# A nanobody against a Flavobacterium DUF6265 protein

The target is a DUF6265 domain-containing protein from Flavobacterium, and the sequence used may be a single domain of it. The site consists mainly of β-strands and their adjoining loops. The binder is a 119-residue nanobody (VHH). All structures and binding effects described here are computed predictions, not measurements.

Target: MKSHKLPLVIALVLACLASCKNNSSEKKFDKLEKLNWLVGNWEQKLPDGTLKETWTKQNDSTFSGDSYFITPKDTVHFESIKLTQRAEELTYNATVVGQNNDEPVQFKLTSDADNTFAFENPAHDYPQKITYKKINGTSLVATISGKQQGKPTSESYAMTKK

Starting binder: QVQLVESGGGLVQAGGSLRLSCGASGTTRDFFIMGWYRQASGKQRELVASILLSGAANYADSVKGRFTISRDNAKNTVYLQMNSLKPEDTAVYYCKAFYATTGLPVAYWGQGTQVTVSS

Predicted starting complex, target first:
């Protein structure tokens, strides 16, 4: 009795391997996928509290960011962010609590070279540029910059992943 | 342009009191945290007290029970009531405020006001 059914099992395994390679979604959100390292919890300790920024993958086309300032007595949620890719465009859509009627301000990706992701909105009053630079797997520098009343201005925060 | 202007510093004898004020101009927006730092000659700037928009306050251990921070949100003003002053409280006192802007908060600093406590 008998082992005569072995050829059928081999053919089935080969068909399964062939179908597993046919994933058509591989490059659909390639600009956002370069930022997969951003997902997680980031913080910088300051004398008056901790700046925290949390990033989660909402779906394949969108990451959600949230910014907090944390003290021993209270936590302030001051900003929500959506990083969204549509076609070849990646946008940084930020809502600051109590500003712009709680509506988002959109910045567009203009550069992703050298682990540095720059988002710009030249029409915004300040900042006109937001940059996230990956230093390594657990360190980033986030920068806002632009002109305030014609004067170049920049602010940076060095954050560590927790 | 946002400016923070401190007032109320001066010379006082040990055991005395002073009240510092810091007013913001150039904006009607709320700062989510305001506070006071101090820097004695030859030392690093240190946190004295901070206060959230909610009114929740934090103090350095060296000033607990002697100093009280408060804020008037309608005036964008923060106050530091300093009681039972000691010579070691002598420093330049700086106002700091955090303002949320798109992407990251921005810290604003005042120019400082001198507090001198004589023995």
């Amino acid at each position: 009795m008998k082992s005569h059914k072995l050829p059928l099992v081999i053919a089935l395994v080969l068909a399964c391997l062939a179908s597993c390679k046919n994933n058509s979604s591989e490059k659909k959100f390639d600009k956002l996928e370069k930022l997969n390292w951003l997902v997680g919890n980031w913080e910088q300790k300051l004398p008056d509290g901790t700046l925290k920024e949390t990033w989660t993958k909402q779906n394949d086309s969108t990451f959600s960011g949230d910014s907090y300032f944390i003290t021993p007595k209270d936590t302030v949620h001051f900003e929500s962010i959506k990083l969204t890719q549509r076609a070849e465009e990646l946008t940084y859509n930020a809502t600051v609590v109590g500003q712009n009627n709680d509506e988002p301000v959109q910045f567009k990706l203009t550069s992703d070279a050298d682990n540095t992701f720059a988002f710009e909105n030249p029409a915004h009053d300040y900042p006109q540029k937001i940059t996230y630079k990956k230093i390594n797997g657990t360190s980033l520098v986030a920068t806002i910059s632009g002109k305030q009343q014609g004067k170049p201005t920049s602010e940076s925060y060095a954050m560590t992943k927790k | 342009q946002v400016q923070l202007v401190e007032s109320g510093g001066g010379l006082v004898q040990a055991g005395g009191s002073l009240r510092l004020s810091c007013g913001a101009s150039g904006t009607t927006r709320d700062f989510f945290i305001m506070g006071w730092y101090r820097q004695a000659s030859g030392k690093q700037r240190e946190l004295v007290a901070s206060i959230l928009l909610s009114g929740a306050a934090n103090y350095a251990d060296s000033v607990k029970g002697r100093f009280t921070i408060s804020r008037d949100n309608a005036k964008n003003t923060v106050y530091l009531q300093m009681n039972s002053l000691k010579p070691e409280d002598t420093a330049v006192y700086y106002c700091k405020a955090f303002y949320a802007t798109t992407g990251l908060p921005v810290a604003y600093w005042g120019q400082g006001t001198q507090v001198t406590v004589s023995s």

Numbering is sequential along each chain and follows no antibody scheme. In the starting model, CDR3 lies along the target's strands, CDR1 meets an aromatic patch at target F69 and F78, and CDR2 covers target residues 71–76. Each trial applies script-chosen changes to the parent, the best binder so far.

## The central stretch of CDR3

Trial 1 is G103→F/V106→T, both in CDR3, where the glycine backbone hydrogen-bonds to target E79 and the valine rests on target E155. What the pair produces is much weaker predicted binding. The variant cannot be placed reliably on the target. A bulky ring may disturb a turn suited to glycine, though the two changes are not separated.

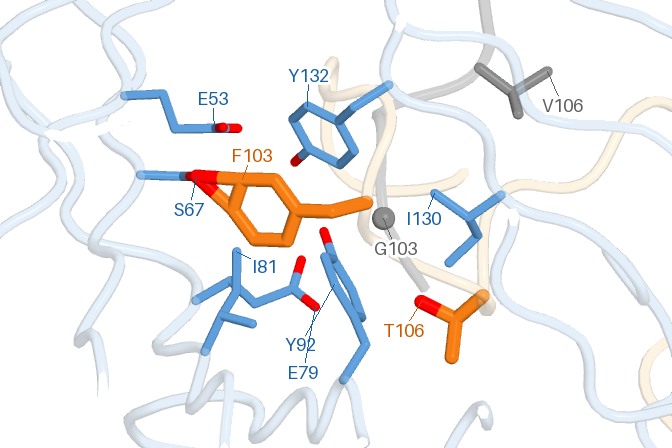
G103→F/V106→T near target E79, Y92, I130 and Y132, with old side chains in gray, new ones in orange and target residues in blue. Only one of the repeated predictions is pictured each time, with dashes for its possible hydrogen bonds; some don't hold up in repeat predictions, and the text doesn't count them.

Trial 2 is D30→P/S54→N/T102→A. In CDR1, D30 has no lasting contact; in CDR2, S54 hydrogen-bonds to target D74; in CDR3, T102 lies against target F107. Applied to this binder, the set is predicted to benefit binding, and it becomes the parent. N54 and A102 keep the same partners and P30 stays free, so the contacts do not explain the gain. Proline may stiffen CDR1, and alanine may sit more easily against the aromatic ring.

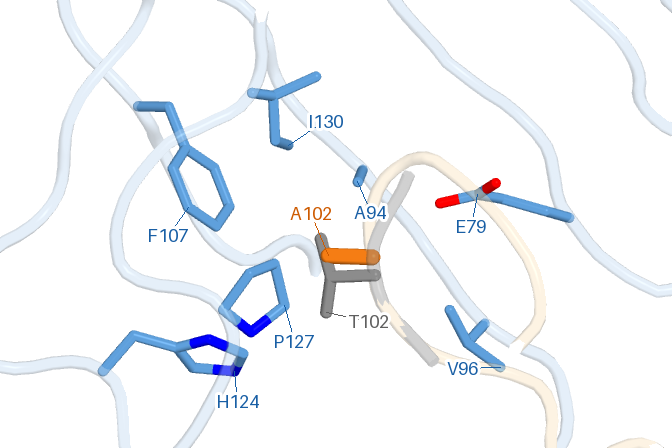
T102→A among target A94, V96, F107 and H124.

Trial 3 is T101→G/L104→V/P105→L, all in CDR3. T101 hydrogen-bonds to the backbone of target Y126 and touches P127. L104 lies on target A142, T143, I144 and Y157, while P105 contacts target L51, F78 and Y157, with a backbone hydrogen bond to the last. The predicted consequence is greatly weakened binding. No dependable binding mode emerges, perhaps because shortening the leucine and removing the proline ring spoil both the fit and the shape of the loop.

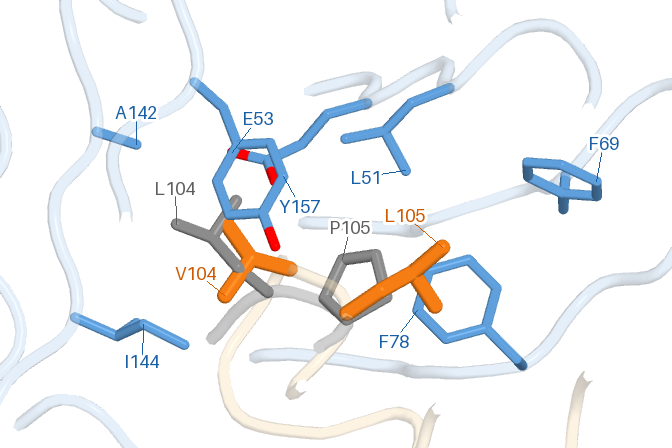
L104→V/P105→L beside target L51, F78, I144 and Y157.

## The aromatic patch and its surroundings

Trial 4 is F32→N/F98→Y/Y108→H. F32 in CDR1 covers target F69 and F78. In CDR3, F98 contacts target L46 and F69, and Y108 hydrogen-bonds to target Q148. This variant is predicted to bind less strongly. Y98 hydrogen-bonds to target D48 but leaves L46, N32 keeps only target F78, and H108 has no stable partner. Binder L52 also loses target T71. The new polar bond apparently cannot repay these losses.

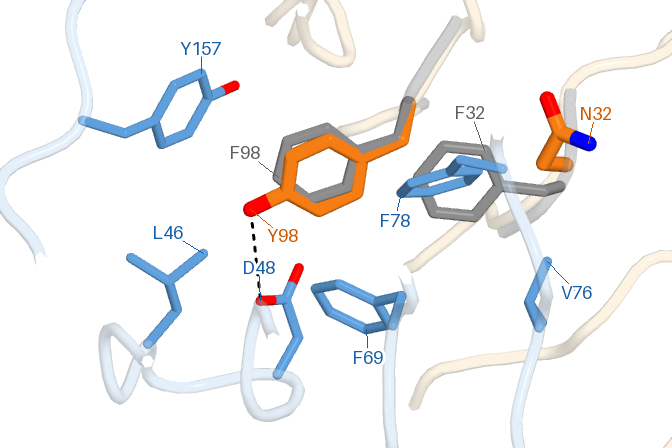
F98→Y/F32→N with target L46, D48, F69 and F78.

Trial 5 is A100→L/Y108→L, in CDR3. A100 touches target F78 and bonds through its backbone to target Q99, while Y108 bonds to target Q148. These changes are expected to make the binder looser than the parent. L100 keeps alanine's contacts and adds target V96, but L108 cannot replace the hydrogen bond. That loss, crowding at position 100, or both could be responsible.

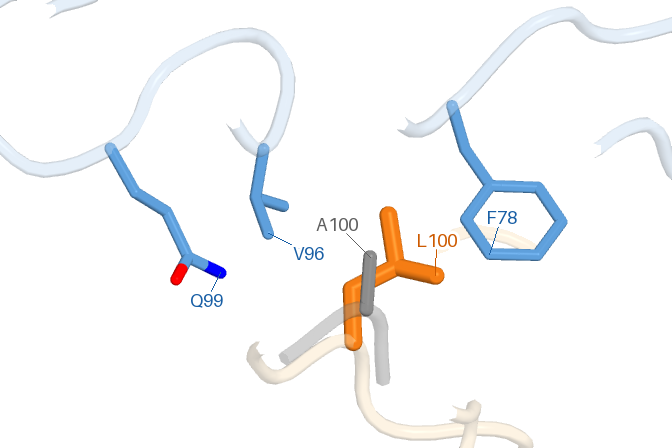
A100→L beside target F78, V96 and Q99.

Trial 6 is F32→L/F98→N/G103→A, altering both phenylalanines on target F69 and the glycine bonded to target E79. What it produces is far weaker modelled binding. L32 contacts target V76 and F78, N98 only grazes target D48, and A103 keeps its backbone bond while adding target Y92 and I130. Leaving target F69 without either aromatic partner is a plausible cause, although the alanine may also strain the loop.

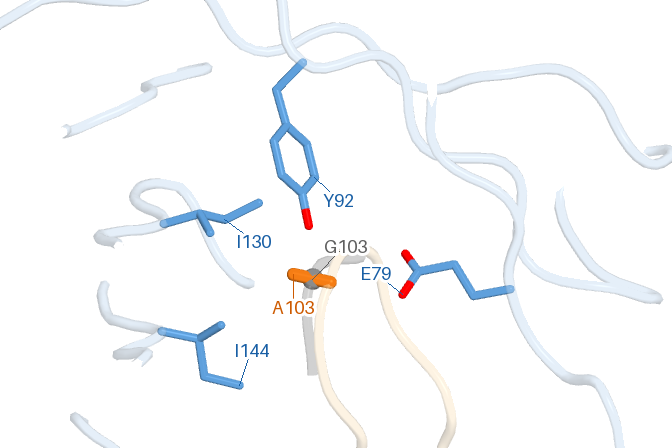
G103→A near target E79, Y92, I130 and I144.

Trial 7 is I33→F/L104→S/P105→G. I33 in CDR1 touches target F69, and the CDR3 pair spans the surface around target Y157. The set is predicted to be highly detrimental to binding. The complex has no well-defined arrangement. Serine and glycine remove much nonpolar surface and loosen the loop, which may suffice regardless of the ring at position 33.

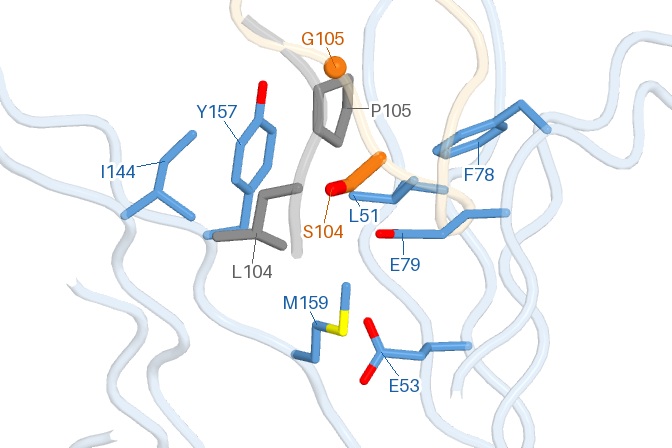
L104→S/P105→G, overlaid on the parent's pose, with target L51, F78, I144 and Y157.

## CDR3 and the target loops around Q99 and Y126

Trial 8 is Y99→Q/T101→S, in CDR3. Y99 has no persistent partner, and T101 bonds to the backbone of target Y126 and touches P127. The expected consequence is strengthened binding, and both changes are carried forward. Binder Q99 remains free, S101 only brushes target E79, V96, Y126, P127 and I144, and binder F32 gains target V76. With the hydrogen bond gone, the benefit has no clear explanation; dropping threonine's methyl group may let the loop settle.

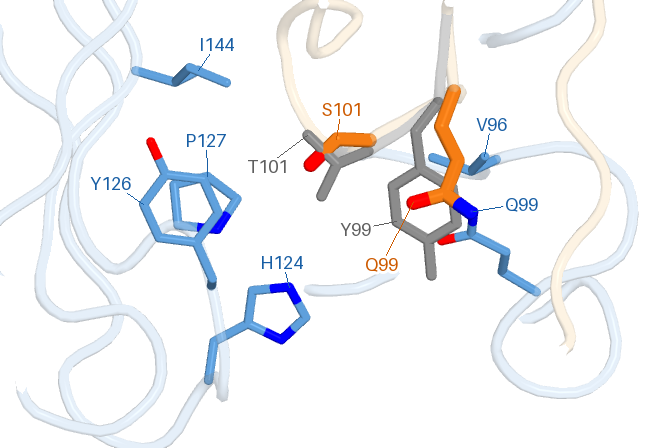
T101→S/Y99→Q near target V96, Q99, Y126 and P127.

Trial 9 is S101→Q/G103→A/P105→D, in CDR3. The serine makes glancing contacts, the glycine bonds to target E79, and the proline sits among target L51, F78 and Y157. This variant is expected to bind much less strongly. Its position on the target is uncertain. Burying a carboxylate among nonpolar side chains should be costly, and the other changes add bulk to the same turn.

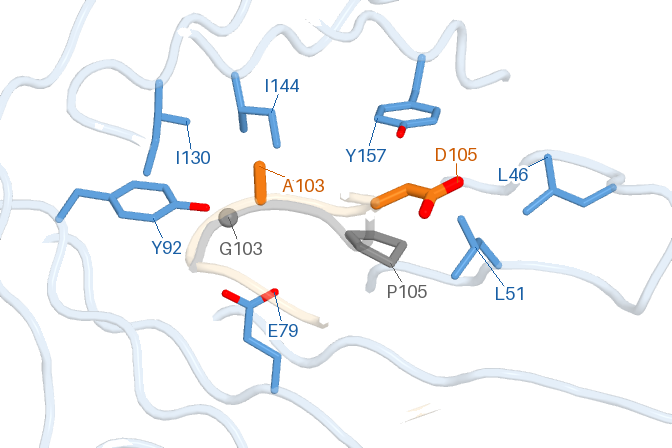
G103→A/P105→D with target L51, E79, Y92 and Y157.

Trial 10 is R29→L/V106→I. R29 in CDR1 lies along target Q99 and hydrogen-bonds to it, while V106 in CDR3 skims target Y126, I144, E155 and Y157. The pair is predicted to make the binder tighter, and this variant becomes the parent. L29 still rests on target Q99, without the hydrogen bond, and I106 now sits against target Y126. Isoleucine's extra carbon may close a small gap, though either change could account for the gain.

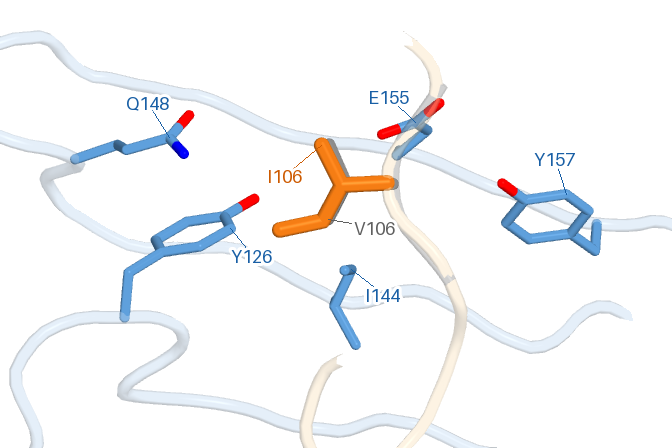
V106→I among target Y126, I144, E155 and Y157.

## The CDR1 and CDR2 face and adjoining CDR3

Trial 11 is F32→R/A56→G/A107→W. F32 covers target F69, V76 and F78, A56 in CDR2 grazes target K73, and A107 in CDR3 bonds through its backbone to target E155. What the changes produce is much weaker modelled binding. R32 keeps target F78 and bonds to the backbones of H77 and V97, G56 loses contact, and W107 trades its bond for target F69 and Y157. Despite gains elsewhere, binder Y37 and L47 leave target P47, and binder L52 leaves T71, suggesting that the larger residues unseat this face.

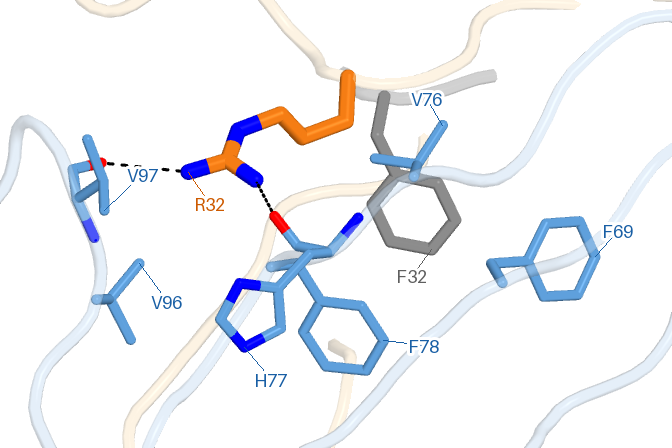
F32→R with target F69, H77, F78 and V97.

Trial 12 is S50→L/L52→F/A100→Y. In CDR2, S50 brushes target D48 and L52 covers target T71, D74 and V76; A100 adjoins target F78 and Q99. Applied to the parent, the set is predicted to harm binding severely. L50 presses on target D48, F52 loses target V76, and Y100 adds target V76 and V96. Binder F32 loses target F78, and framework L47 loses target P47 and D48. The added bulk seems to displace existing contacts.

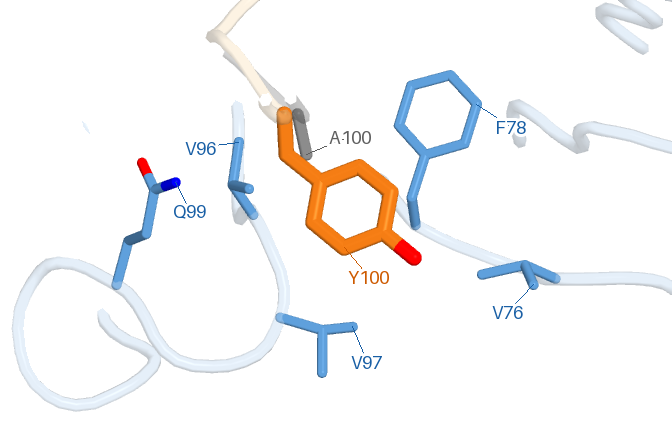
A100→Y beside target V76, F78, V96 and Q99.

Trial 13 is A56→Y/A100→V, replacing the alanines beside target K73 and F78, respectively. The computed consequence is sharply weakened binding. Y56 lies on target K73 and D74, V100 adds target V96, and binder S101 bonds to the backbone of target Y126. However, binder F32 loses target F78 and binder F98 loses target L46. Every enlargement at position 100 accompanies a setback, suggesting limited room, although none is tested alone.

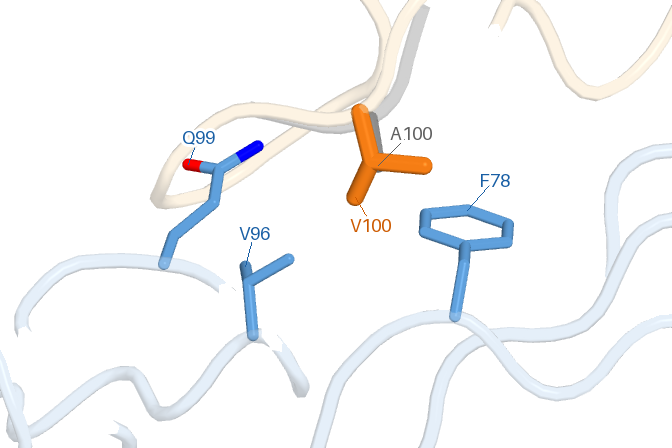
A100→V beside target F78, V96 and Q99.

## The CDR3 turn and its neighbours

Trial 14 is A57→Q/S101→W. The backbone of A57 in CDR2 bonds to target K73, and S101 lightly touches target E79, V96, Q99, Y126 and P127. This variant is predicted to bind far less strongly. Modelling yields no trustworthy complex, plausibly because an indole cannot fit where serine is already closely surrounded.

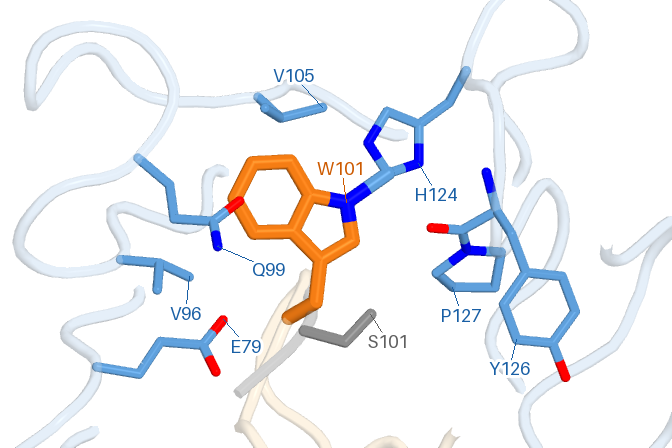
S101→W among target E79, V96, Y126 and P127.

Trial 15 is G103→D/I106→V, changing the glycine bonded to target E79 and the isoleucine on target Y126. The pair is expected to make the binder looser. D103 keeps the backbone bond, hydrogen-bonds to target Y92 and Y132, and touches I130 and I144, but lies close to the acidic target residues E53 and E79. V106 contacts target E155 instead of Y126, and binder F98 loses target Y157. A side chain can evidently fit at position 103, but charge repulsion and the return to valine may outweigh its new bonds.

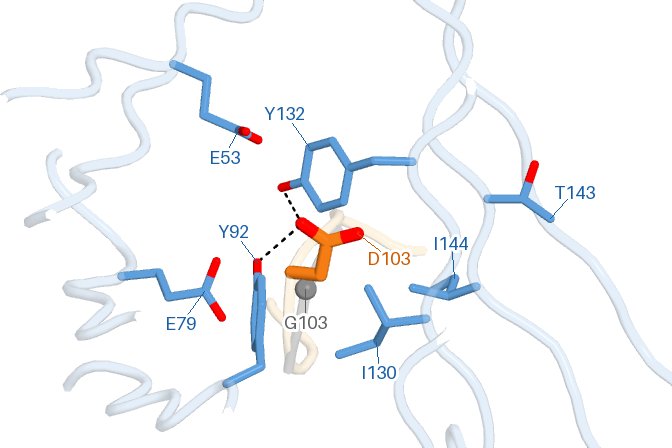
G103→D near target E53, E79, Y92 and Y132.

Trial 16 is N58→Y/A102→N. N58 in CDR2 rests on target P72, and A102 on target F107. What this pair produces is much weaker predicted binding. Y58 keeps its partner, while N102 adds target V105 and a hydrogen bond to target H124. The backbone bonds from binder A57 to target K73 and binder A107 to target E155 disappear, so accommodating the larger residues may pull both loops out of alignment.

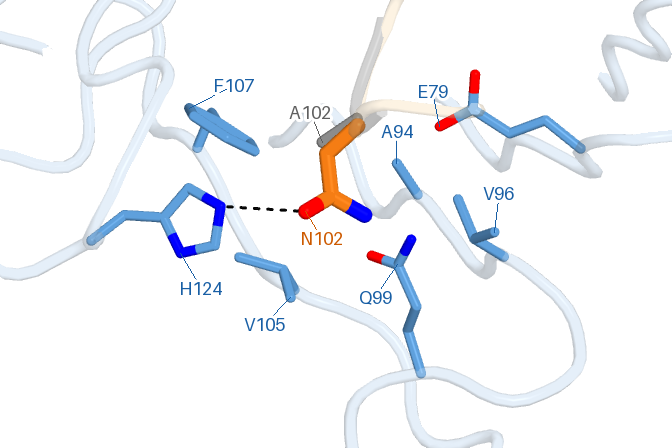
A102→N with target V105, F107 and H124.

Trial 17 is F98→D/S101→R. F98 contacts target L46, F69 and Y157, and S101 makes light contacts around target Y126. These changes are predicted to be strongly detrimental to binding. R101 forms a salt bridge with target D125, but D98 loses the nonpolar contacts and sits near the like-charged target D48. The binder shifts and gives up backbone bonds to target K73, Q99 and Q149. The salt bridge apparently cannot offset this disruption.

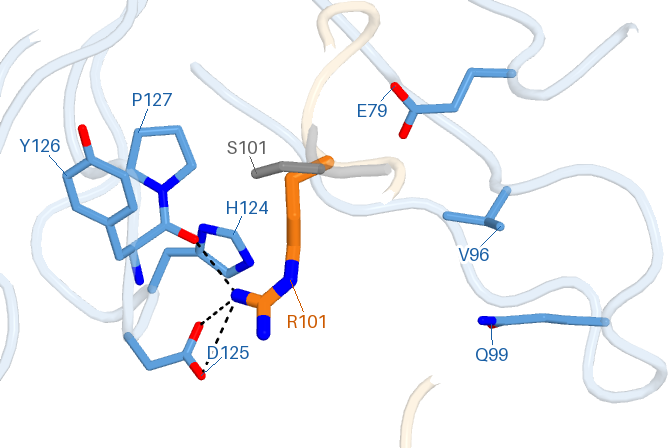
S101→R near target H124, D125, Y126 and P127.

## The interface as a whole

The best design is the trial 10 variant, which carries R29→L/D30→P/S54→N/Y99→Q/T101→S/T102→A/V106→I. It is predicted to bind much more strongly than the starting binder, and its modelled interface is well defined.

Final binder: QVQLVESGGGLVQAGGSLRLSCGASGTTLPFFIMGWYRQASGKQRELVASILLNGAANYADSVKGRFTISRDNAKNTVYLQMNSLKPEDTAVYYCKAFQASAGLPIAYWGQGTQVTVSS

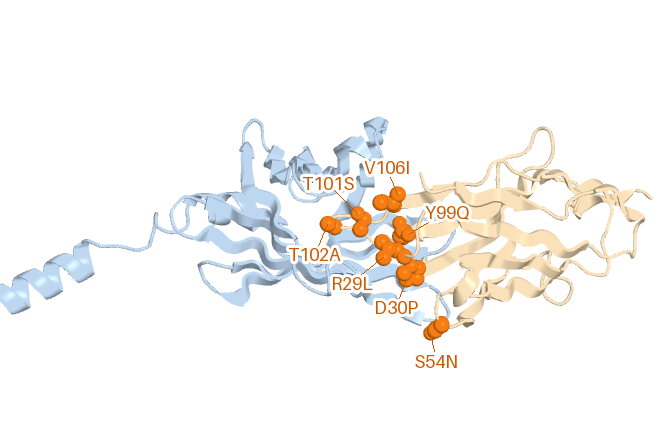
The final complex, with the target in pale blue, the binder in pale orange and side chains that differ from the start as orange spheres.

Because changes always come in groups, individual preferences are inferences. The predictions favor a nonpolar core in the binder: phenylalanines at 32 and 98 over target F69, with L104 and P105 around target Y157. Isoleucine at 106 appears to suit target Y126, and leucine at 29 can stand in for arginine beside target Q99. The CDR3 turn does best with the small residues A100, S101, A102 and G103.

Around this core, binder Y37 and K96 engage target D48, binder L47 covers target P47, and binder L52 covers target T71 and V76. Binder N54 and Y108 hydrogen-bond to target D74 and Q148, while the backbones of binder residues 57, 100, 103, 105 and 107 help fix the loops in place.

The predictions disfavor bulk at binder positions 100–103, acidic residues at 98, 103 and 105, and polar replacements in the core. Above all, they favor preserving the existing fit over adding contacts that displace it.